Biochemist: What is the target, and where does the binder sit?

Structural biologist: It is an acylphosphatase, an enzyme that hydrolyses acyl phosphates, from the PVC group of bacteria. The site spans two helices and their neighbouring loops.

Biochemist: The target sequence is: MDLRRMTVFFSGRVQGVGFRYTAEALAERFRVTGFVRNLPDGRVELVAEGPEPELLSFLRAIESSRLGRYIQGKEVIWGPSTGEFSHFTIRYDTG

Our starting design, a 76-residue minibinder, is: NIIRILKRELQYYIYYYLIPPEEEEEEEEEDEEEGEEEYEELEEAERIIEFLEGRLDYYMQQWYNSEEYKRLKSQL

Folding the sequences together gives this model.
Amino acid sequence: MDLRRMTVFFSGRVQGVGFRYTAEALAERFRVTGFVRNLPDGRVELVAEGPEPELLSFLRAIESSRLGRYIQGKEVIWGPSTGEFSHFTIRYDTG
Amino acid sequence: NIIRILKRELQYYIYYYLIPPEEEEEEEEEDEEEGEEEYEELEEAERIIEFLEGRLDYYMQQWYNSEEYKRLKSQL
Repeated sequence: MDLRRMTVFFSGRVQGVGFRYTAEALAERFRVTGFVRNLPDGRVELVAEGPEPELLSFLRAIESSRLGRYIQGKEVIWGPSTGEFSHFTIRYDTG
Repeated sequence: NIIRILKRELQYYIYYYLIPPEEEEEEEEEDEEEGEEEYEELEEAERIIEFLEGRLDYYMQQWYNSEEYKRLKSQL
């Protein structure tokens, strides 16, 4: 079982609705590490690493929450895990 | 500390309004017939979430920009 990296860009009315903090709370249910942050263009960027089934379950949990009403689109980019994260956190004001 | 308090408050609203448990659906809402009342509760929850999120962002930015944090990080 290989660790994977999932980078997701959420678009829609995704800022100011508790998105990042909901993602942080949901991440505790899965074996995932990484971060979530607001982008200056109004999107939310989520980067997660872990076993692919855990990553897919995490993404599904986000979309199945009431946040799903705010999500108008998403872009998912897959890659190999780098192992650079120890926890799943919110990143503030970084590029 | 204020950040911990705000996180706890925000988590309450997130779990209650954004991540409701699917097994613990409140079945006894037969007296919640007024759609107007339900809209008010949902709209209020969204306002509270937005407010708490904004305050958390403010204090987290203040912390990460503080001299205390910068000194602690540089001592690693």

Structural biologist: One target helix presents Arg20, Tyr21, Thr22, Glu24 and Ala25, and the other Arg66, Leu67 and Tyr70. Loops add Gly16, Val17, Gly18 and Tyr92. All structures and binding outcomes here are model predictions, with nothing measured in an assay.

Biochemist: With the starting design as the template, meaning the best so far, how does p.Tyr15Leu + p.Glu50Ala + p.Glu53Ala fare?

Structural biologist: It is predicted to be severely damaging, and no reliable binding arrangement emerges. In the template, binder Tyr15 rests against target Ala25, and Glu50 only grazes Gly16. Binder Glu53 forms a salt bridge with target Arg20 and hydrogen bonds to the backbone of Val17 and Gly18. Alanine can do neither, making that edit a suspect, though it is not isolated.

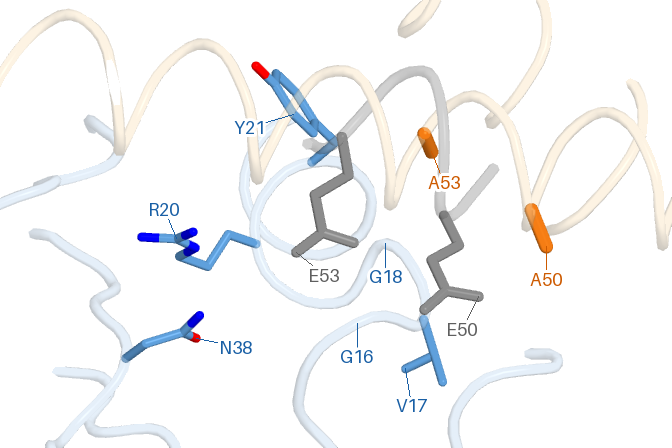
Binder edits p.Glu53Ala + p.Glu50Ala near target Gly16, Val17, Gly18, Arg20 and Tyr21, with old side chains gray, new ones orange and target residues blue. Only one of the repeated predictions is pictured each time, with dashes for its possible hydrogen bonds; the text goes by what most predictions agree on, which may be fewer bonds.

Biochemist: What about p.Ile14His, in the binder's first helix?

Structural biologist: That comes out far behind in the prediction. Ile14 nestles against target Tyr21 and Thr22, whereas the histidine variant has no dependable placement. A polar ring probably fits poorly where a branched hydrocarbon sat.

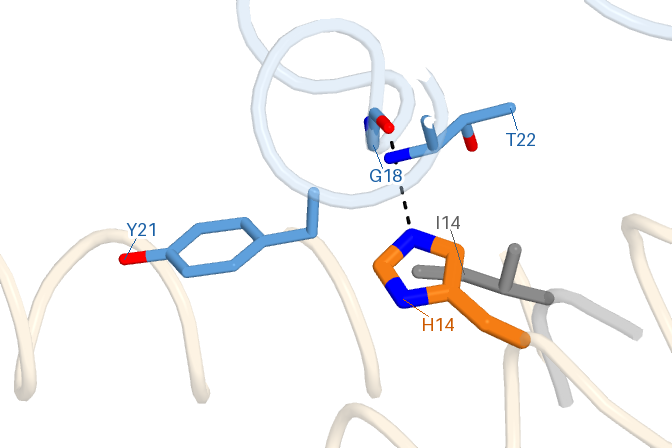
Binder edit p.Ile14His beside target Gly18, Tyr21 and Thr22.

Biochemist: And p.Glu50Ala alone, in the second helix?

Structural biologist: It is predicted to be tolerated, with essentially no change. Either side chain just brushes target Gly16, so this carboxylate seems dispensable. The template stays.

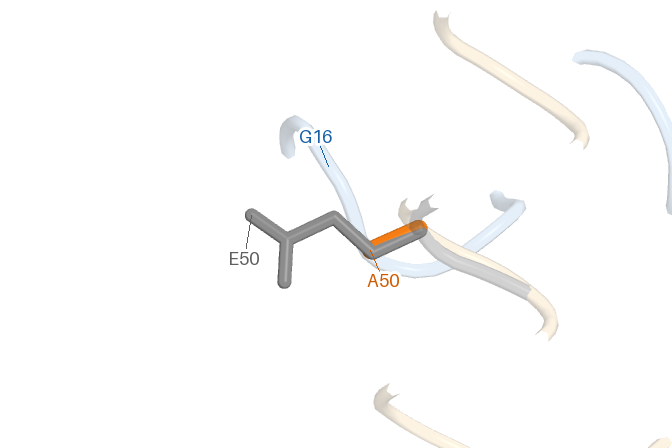
Binder edit p.Glu50Ala near target Gly16.

Biochemist: How does p.Ile14Phe + p.Glu53Leu + p.Asp57Tyr do?

Structural biologist: The combination is predicted to be highly damaging, leaving the binder's position uncertain. Binder Glu53 and Asp57 both pair with target Arg20, and Asp57 hydrogen bonds to Tyr21. Their replacements lack the negative charge, while phenylalanine adds bulk beside target Tyr21 and Thr22. Any of these could be responsible.

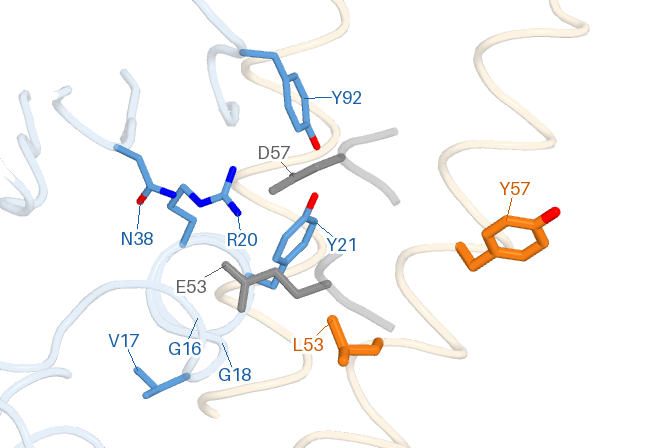
Binder edits p.Glu53Leu + p.Asp57Tyr near target Arg20, Tyr21 and Tyr92, with the variant laid onto the template's pose.

Biochemist: What happens with p.Met60Gly, further along the second helix?

Structural biologist: It comes out behind in the prediction. Met60 lies against target Tyr92; glycine hardly reaches it, and binder Tyr64 loses that ring too. A new salt bridge from binder Lys7 to target Glu24 does not compensate. Glycine removes packing surface and may also loosen the helix.

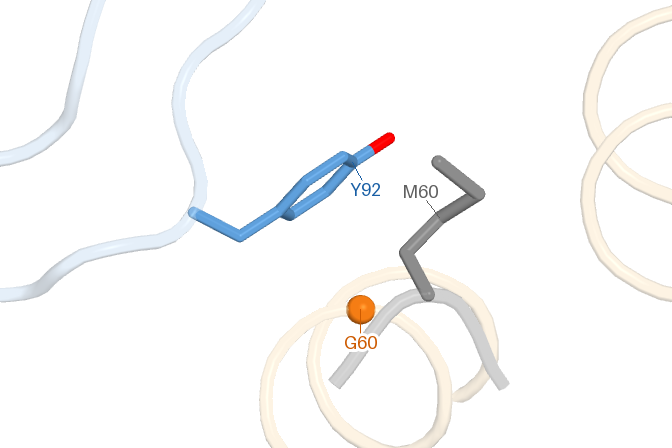
Binder edit p.Met60Gly beside target Tyr92.

Biochemist: And p.Leu18Trp, at the end of the first helix?

Structural biologist: This edit is predicted to be advantageous and gives the new template. Leu18 makes a backbone-to-backbone hydrogen bond with target Arg66. Tryptophan keeps it, settles against Arg66, Leu67 and Tyr70, and hydrogen bonds to the Val17 backbone. Its broad ring, carrying an NH donor, seems to fill space that leucine leaves unused. That apparently outweighs losing binder Tyr17's backbone bond to target Arg66 and binder Asp57's contact with target Tyr92.

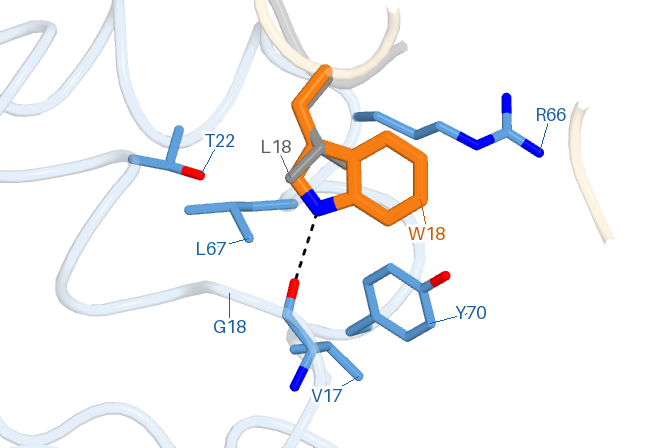
Binder edit p.Leu18Trp among target Val17, Thr22, Arg66, Leu67 and Tyr70.

Biochemist: With Trp18 carried forward, what of p.Ile14Asn + p.Pro20Glu + p.Ile49Trp?

Structural biologist: They fall far behind in the prediction, without a trustworthy complex. In the template, binder Pro20 meets target Ser65, and Ile49 skims Val17 and Gly18, where tryptophan might be crowded. Polar asparagine at binder position 14 echoes the histidine trial, but the effects cannot be separated.

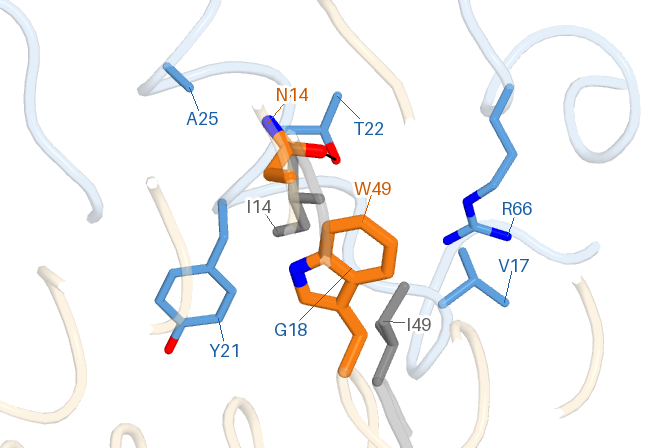
Binder edits p.Ile14Asn + p.Ile49Trp near target Val17, Gly18, Tyr21 and Thr22.

Biochemist: What does p.Gln11Arg do in the first helix?

Structural biologist: It is predicted to be very damaging, and the binder no longer finds a convincing placement. Gln11 has no lasting contact with the target, so the contacts do not explain this.

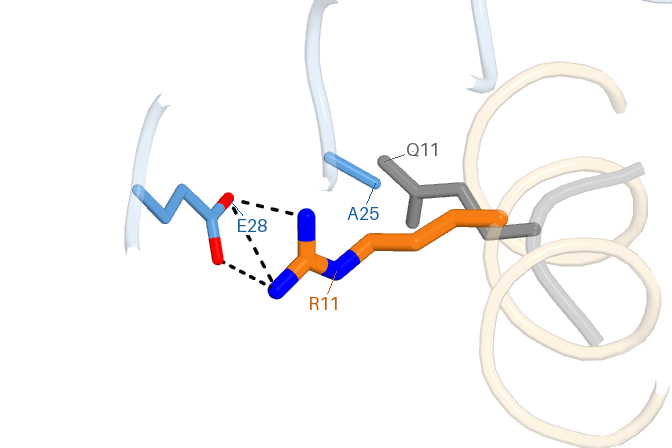
Binder edit p.Gln11Arg near target Ala25 and Glu28.

Biochemist: And p.Tyr39Glu, in the second helix?

Structural biologist: The prediction is about level, so the template stands. Tyr39 makes no steady target contact, and glutamate only grazes target Arg69. The position appears peripheral.

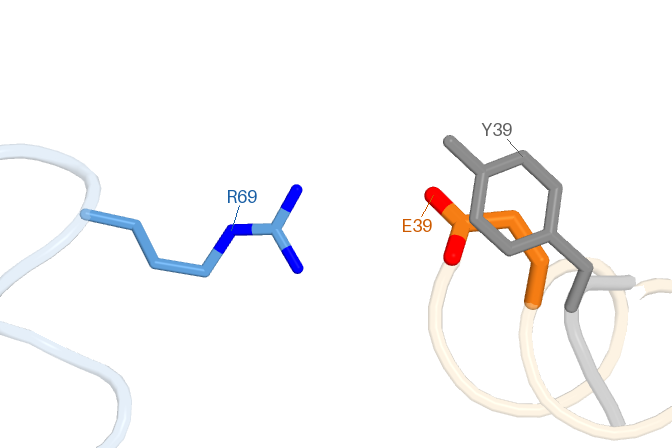
Binder edit p.Tyr39Glu near target Arg69.

Biochemist: How about p.Pro20Thr + p.Leu42Tyr + p.Ile49Val?

Structural biologist: Together they are predicted to be tolerated, with no clear gain, and are not kept. Binder Thr20 gives up proline's contact with target Ser65, Tyr42 leans on target Arg66 as leucine does, and Val49 sits more firmly against target Val17. Small gains and losses may cancel.

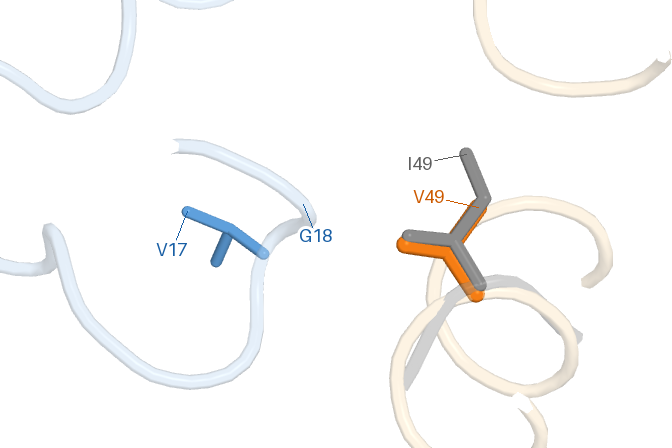
Binder edit p.Ile49Val beside target Val17 and Gly18.

Biochemist: What comes of p.Trp18Leu + p.Ile19Ala + p.Ser74Ala?

Structural biologist: That variant comes out far behind in the prediction. The binder shifts, and of tryptophan's partners Leu18 keeps only target Tyr70. Binder Ile19's packing against target Thr22 and Leu26 gives way to a backbone hydrogen bond with Arg69, and binder Tyr15 leaves target Ala25. Position 74, in the binder's third helix, has no steady contact either way. Shrinking adjacent hydrophobic residues plausibly unseats this end of the binder.

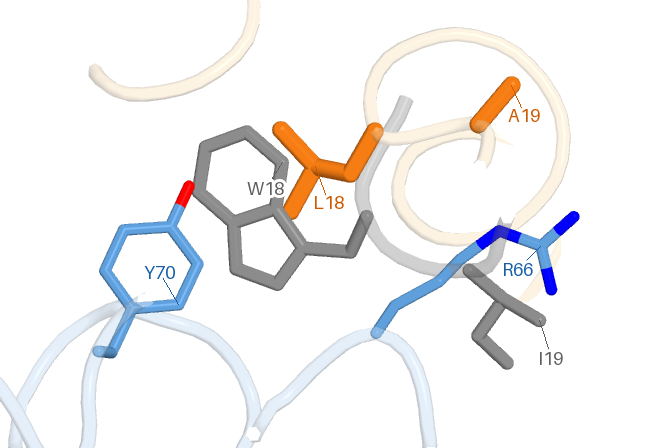
Binder edits p.Trp18Leu + p.Ile19Ala near target Arg66 and Tyr70, with the old binder laid onto the new pose.

Biochemist: And p.Glu22Ala + p.Glu46Asp + p.Met60Gln?

Structural biologist: This set is predicted to be strongly damaging. Binder Glu46 pairs with target Arg13 and hydrogen bonds to Tyr70; the shorter aspartate pairs with Arg66 and Arg69 instead. Binder Trp18 also loses Tyr70 and its hydrogen bonds to target Val17 and Arg66. Binder Gln60 retains target Tyr92, adding a hydrogen bond, and loop position 22 still skims target Arg29. The new salt bridges may come at the tryptophan's expense, though no edit is isolated.

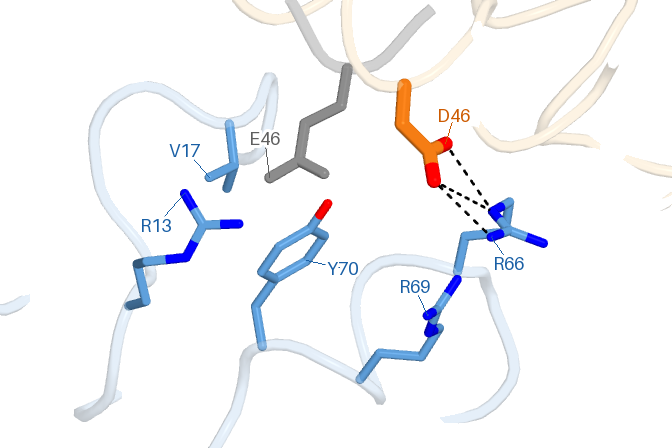
Binder edit p.Glu46Asp among target Arg13, Arg66, Arg69 and Tyr70.

Biochemist: Where does p.Lys7Ser + p.Glu53Ser + p.Gln61Lys land?

Structural biologist: Behind the template in the prediction. Binder Ser7 loses lysine's salt bridge to target Glu24. Binder Ser53 still touches target Tyr21 but loses Arg20 and the backbone bonds to Val17 and Gly18, and Trp18 also lets go of Val17. Binder Lys61 gains target Tyr92, and Glu50 gains Arg13, yet these seem not to replace what the short, uncharged serines give up.

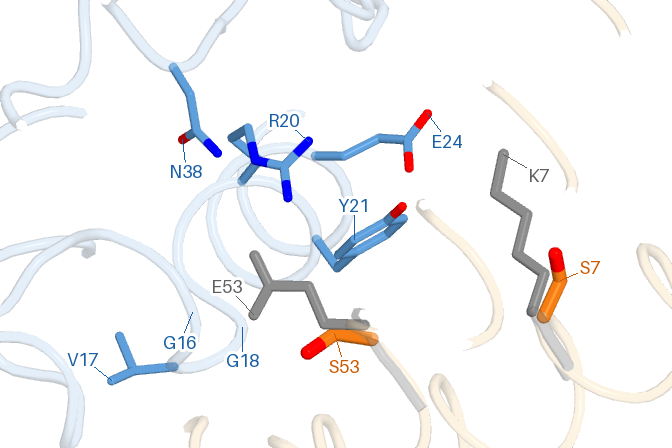
Binder edits p.Glu53Ser + p.Lys7Ser near target Val17, Gly18, Arg20, Tyr21 and Glu24.

Biochemist: What about p.Leu56Glu, in the second helix?

Structural biologist: It is predicted to be severely damaging. Leu56 lies against target Tyr21, while the glutamate variant yields no credible arrangement. Burying a charge against that aromatic ring is probably costly.

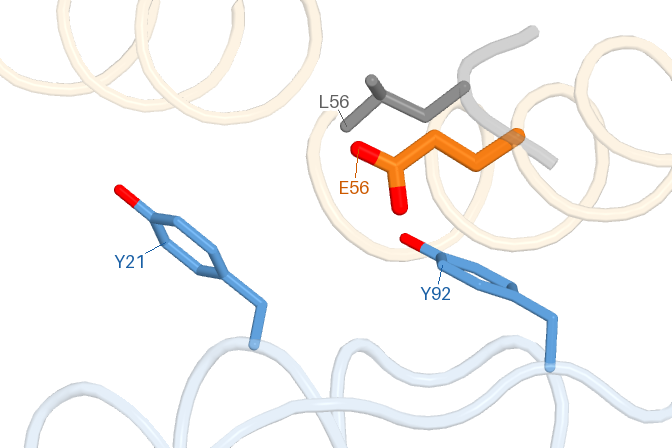
Binder edit p.Leu56Glu near target Tyr21 and Tyr92.

Biochemist: And p.Lys7Arg + p.Glu50Ala + p.Gly54Pro?

Structural biologist: This comes out ahead in the prediction, and all three edits enter the template. Binder Arg7 preserves the salt bridge to target Glu24, Ala50 still brushes Gly16, and Pro54 has no steady target contact. Binder Asp57 regains target Tyr92. Arginine's broader charged group may suit Glu24, or proline may adjust the helix, but the contacts single out no cause. Alone, on the starting design, p.Glu50Ala is neutral.

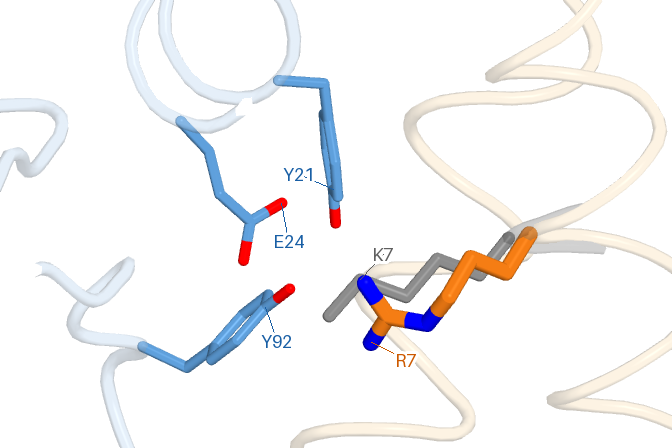
Binder edit p.Lys7Arg near target Tyr21, Glu24 and Tyr92.

Biochemist: On that template, what does p.Trp18Leu do by itself?

Structural biologist: It is predicted to be damaging. Leucine keeps the backbone bond to target Arg66 but loses the hydrogen bond to Val17 and the packing against Thr22, Arg66, Leu67 and Tyr70. A new salt bridge from binder Glu38 to target Arg66 does not make up for it. This supports the inference that the large ring matters.

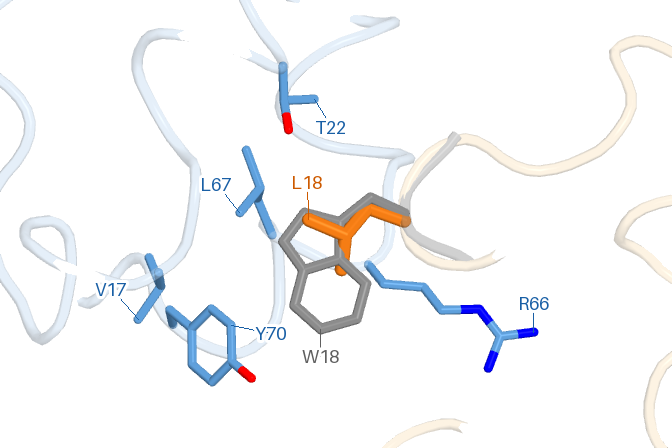
Binder edit p.Trp18Leu among target Val17, Thr22, Arg66, Leu67 and Tyr70.

Biochemist: And the neighbouring p.Tyr17Leu?

Structural biologist: The prediction puts it far behind. Both side chains merely graze target Arg66, but binder Trp18 loses target Leu67. Tyr17 may help position the tryptophan, although the contacts hardly account for so large a drop.

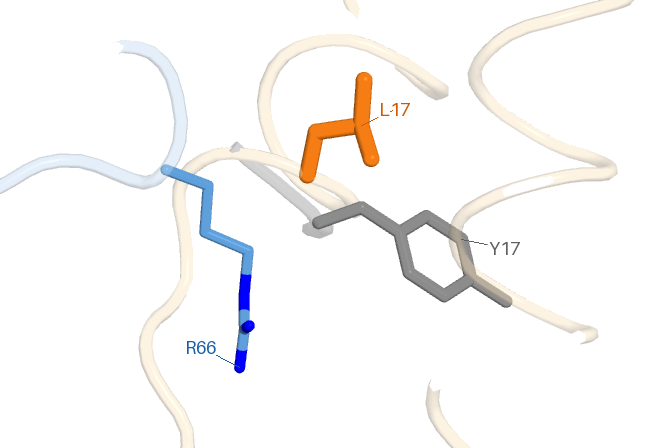
Binder edit p.Tyr17Leu near target Arg66.

Biochemist: Which design is best overall?

Structural biologist: The one carrying p.Lys7Arg + p.Leu18Trp + p.Glu50Ala + p.Gly54Pro. It comes out far ahead of the start in the prediction, with a confidently modelled interface.

Its sequence is: NIIRILRRELQYYIYYYWIPPEEEEEEEEEDEEEGEEEYEELEEAERIIAFLEPRLDYYMQQWYNSEEYKRLKSQL

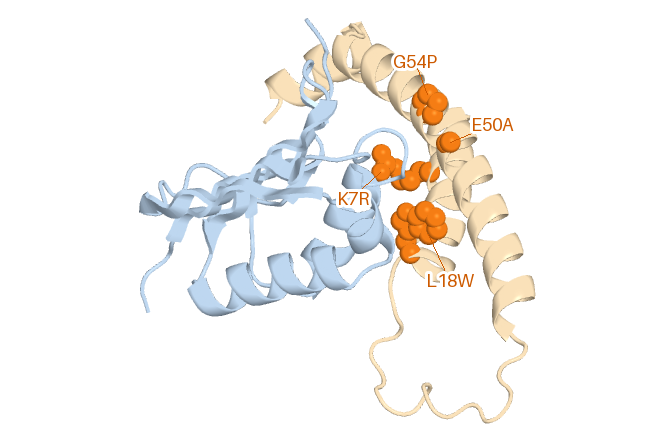
The whole final complex, with the target pale blue, the binder pale orange and side chains that differ from the start as orange spheres.

Biochemist: So what does this target want from a binder?

Structural biologist: The predictions favor hydrophobic side chains, binder Ile14 and Leu56, against target Tyr21, and a tryptophan at binder position 18 spanning target Thr22, Arg66, Leu67 and Tyr70 while bonding to the Val17 backbone. They also favor keeping binder Tyr17 beside it and a substantial side chain, such as Met60, against target Tyr92.

Less certainly, since these positions change only in combination, they favor hydrophobic binder Ile19 against target Thr22 and Leu26, acidic Glu53 and Asp57 at target Arg20, Glu46 reaching target Arg13 and Tyr70, and a basic residue at binder position 7 facing target Glu24. Binder positions 39 and 50 look permissive.

The changes to avoid, by these predictions, are polar or charged replacements at binder positions 14 and 56, leucine at 17 or 18, glycine at 60 and, for reasons the contacts leave open, arginine at 11.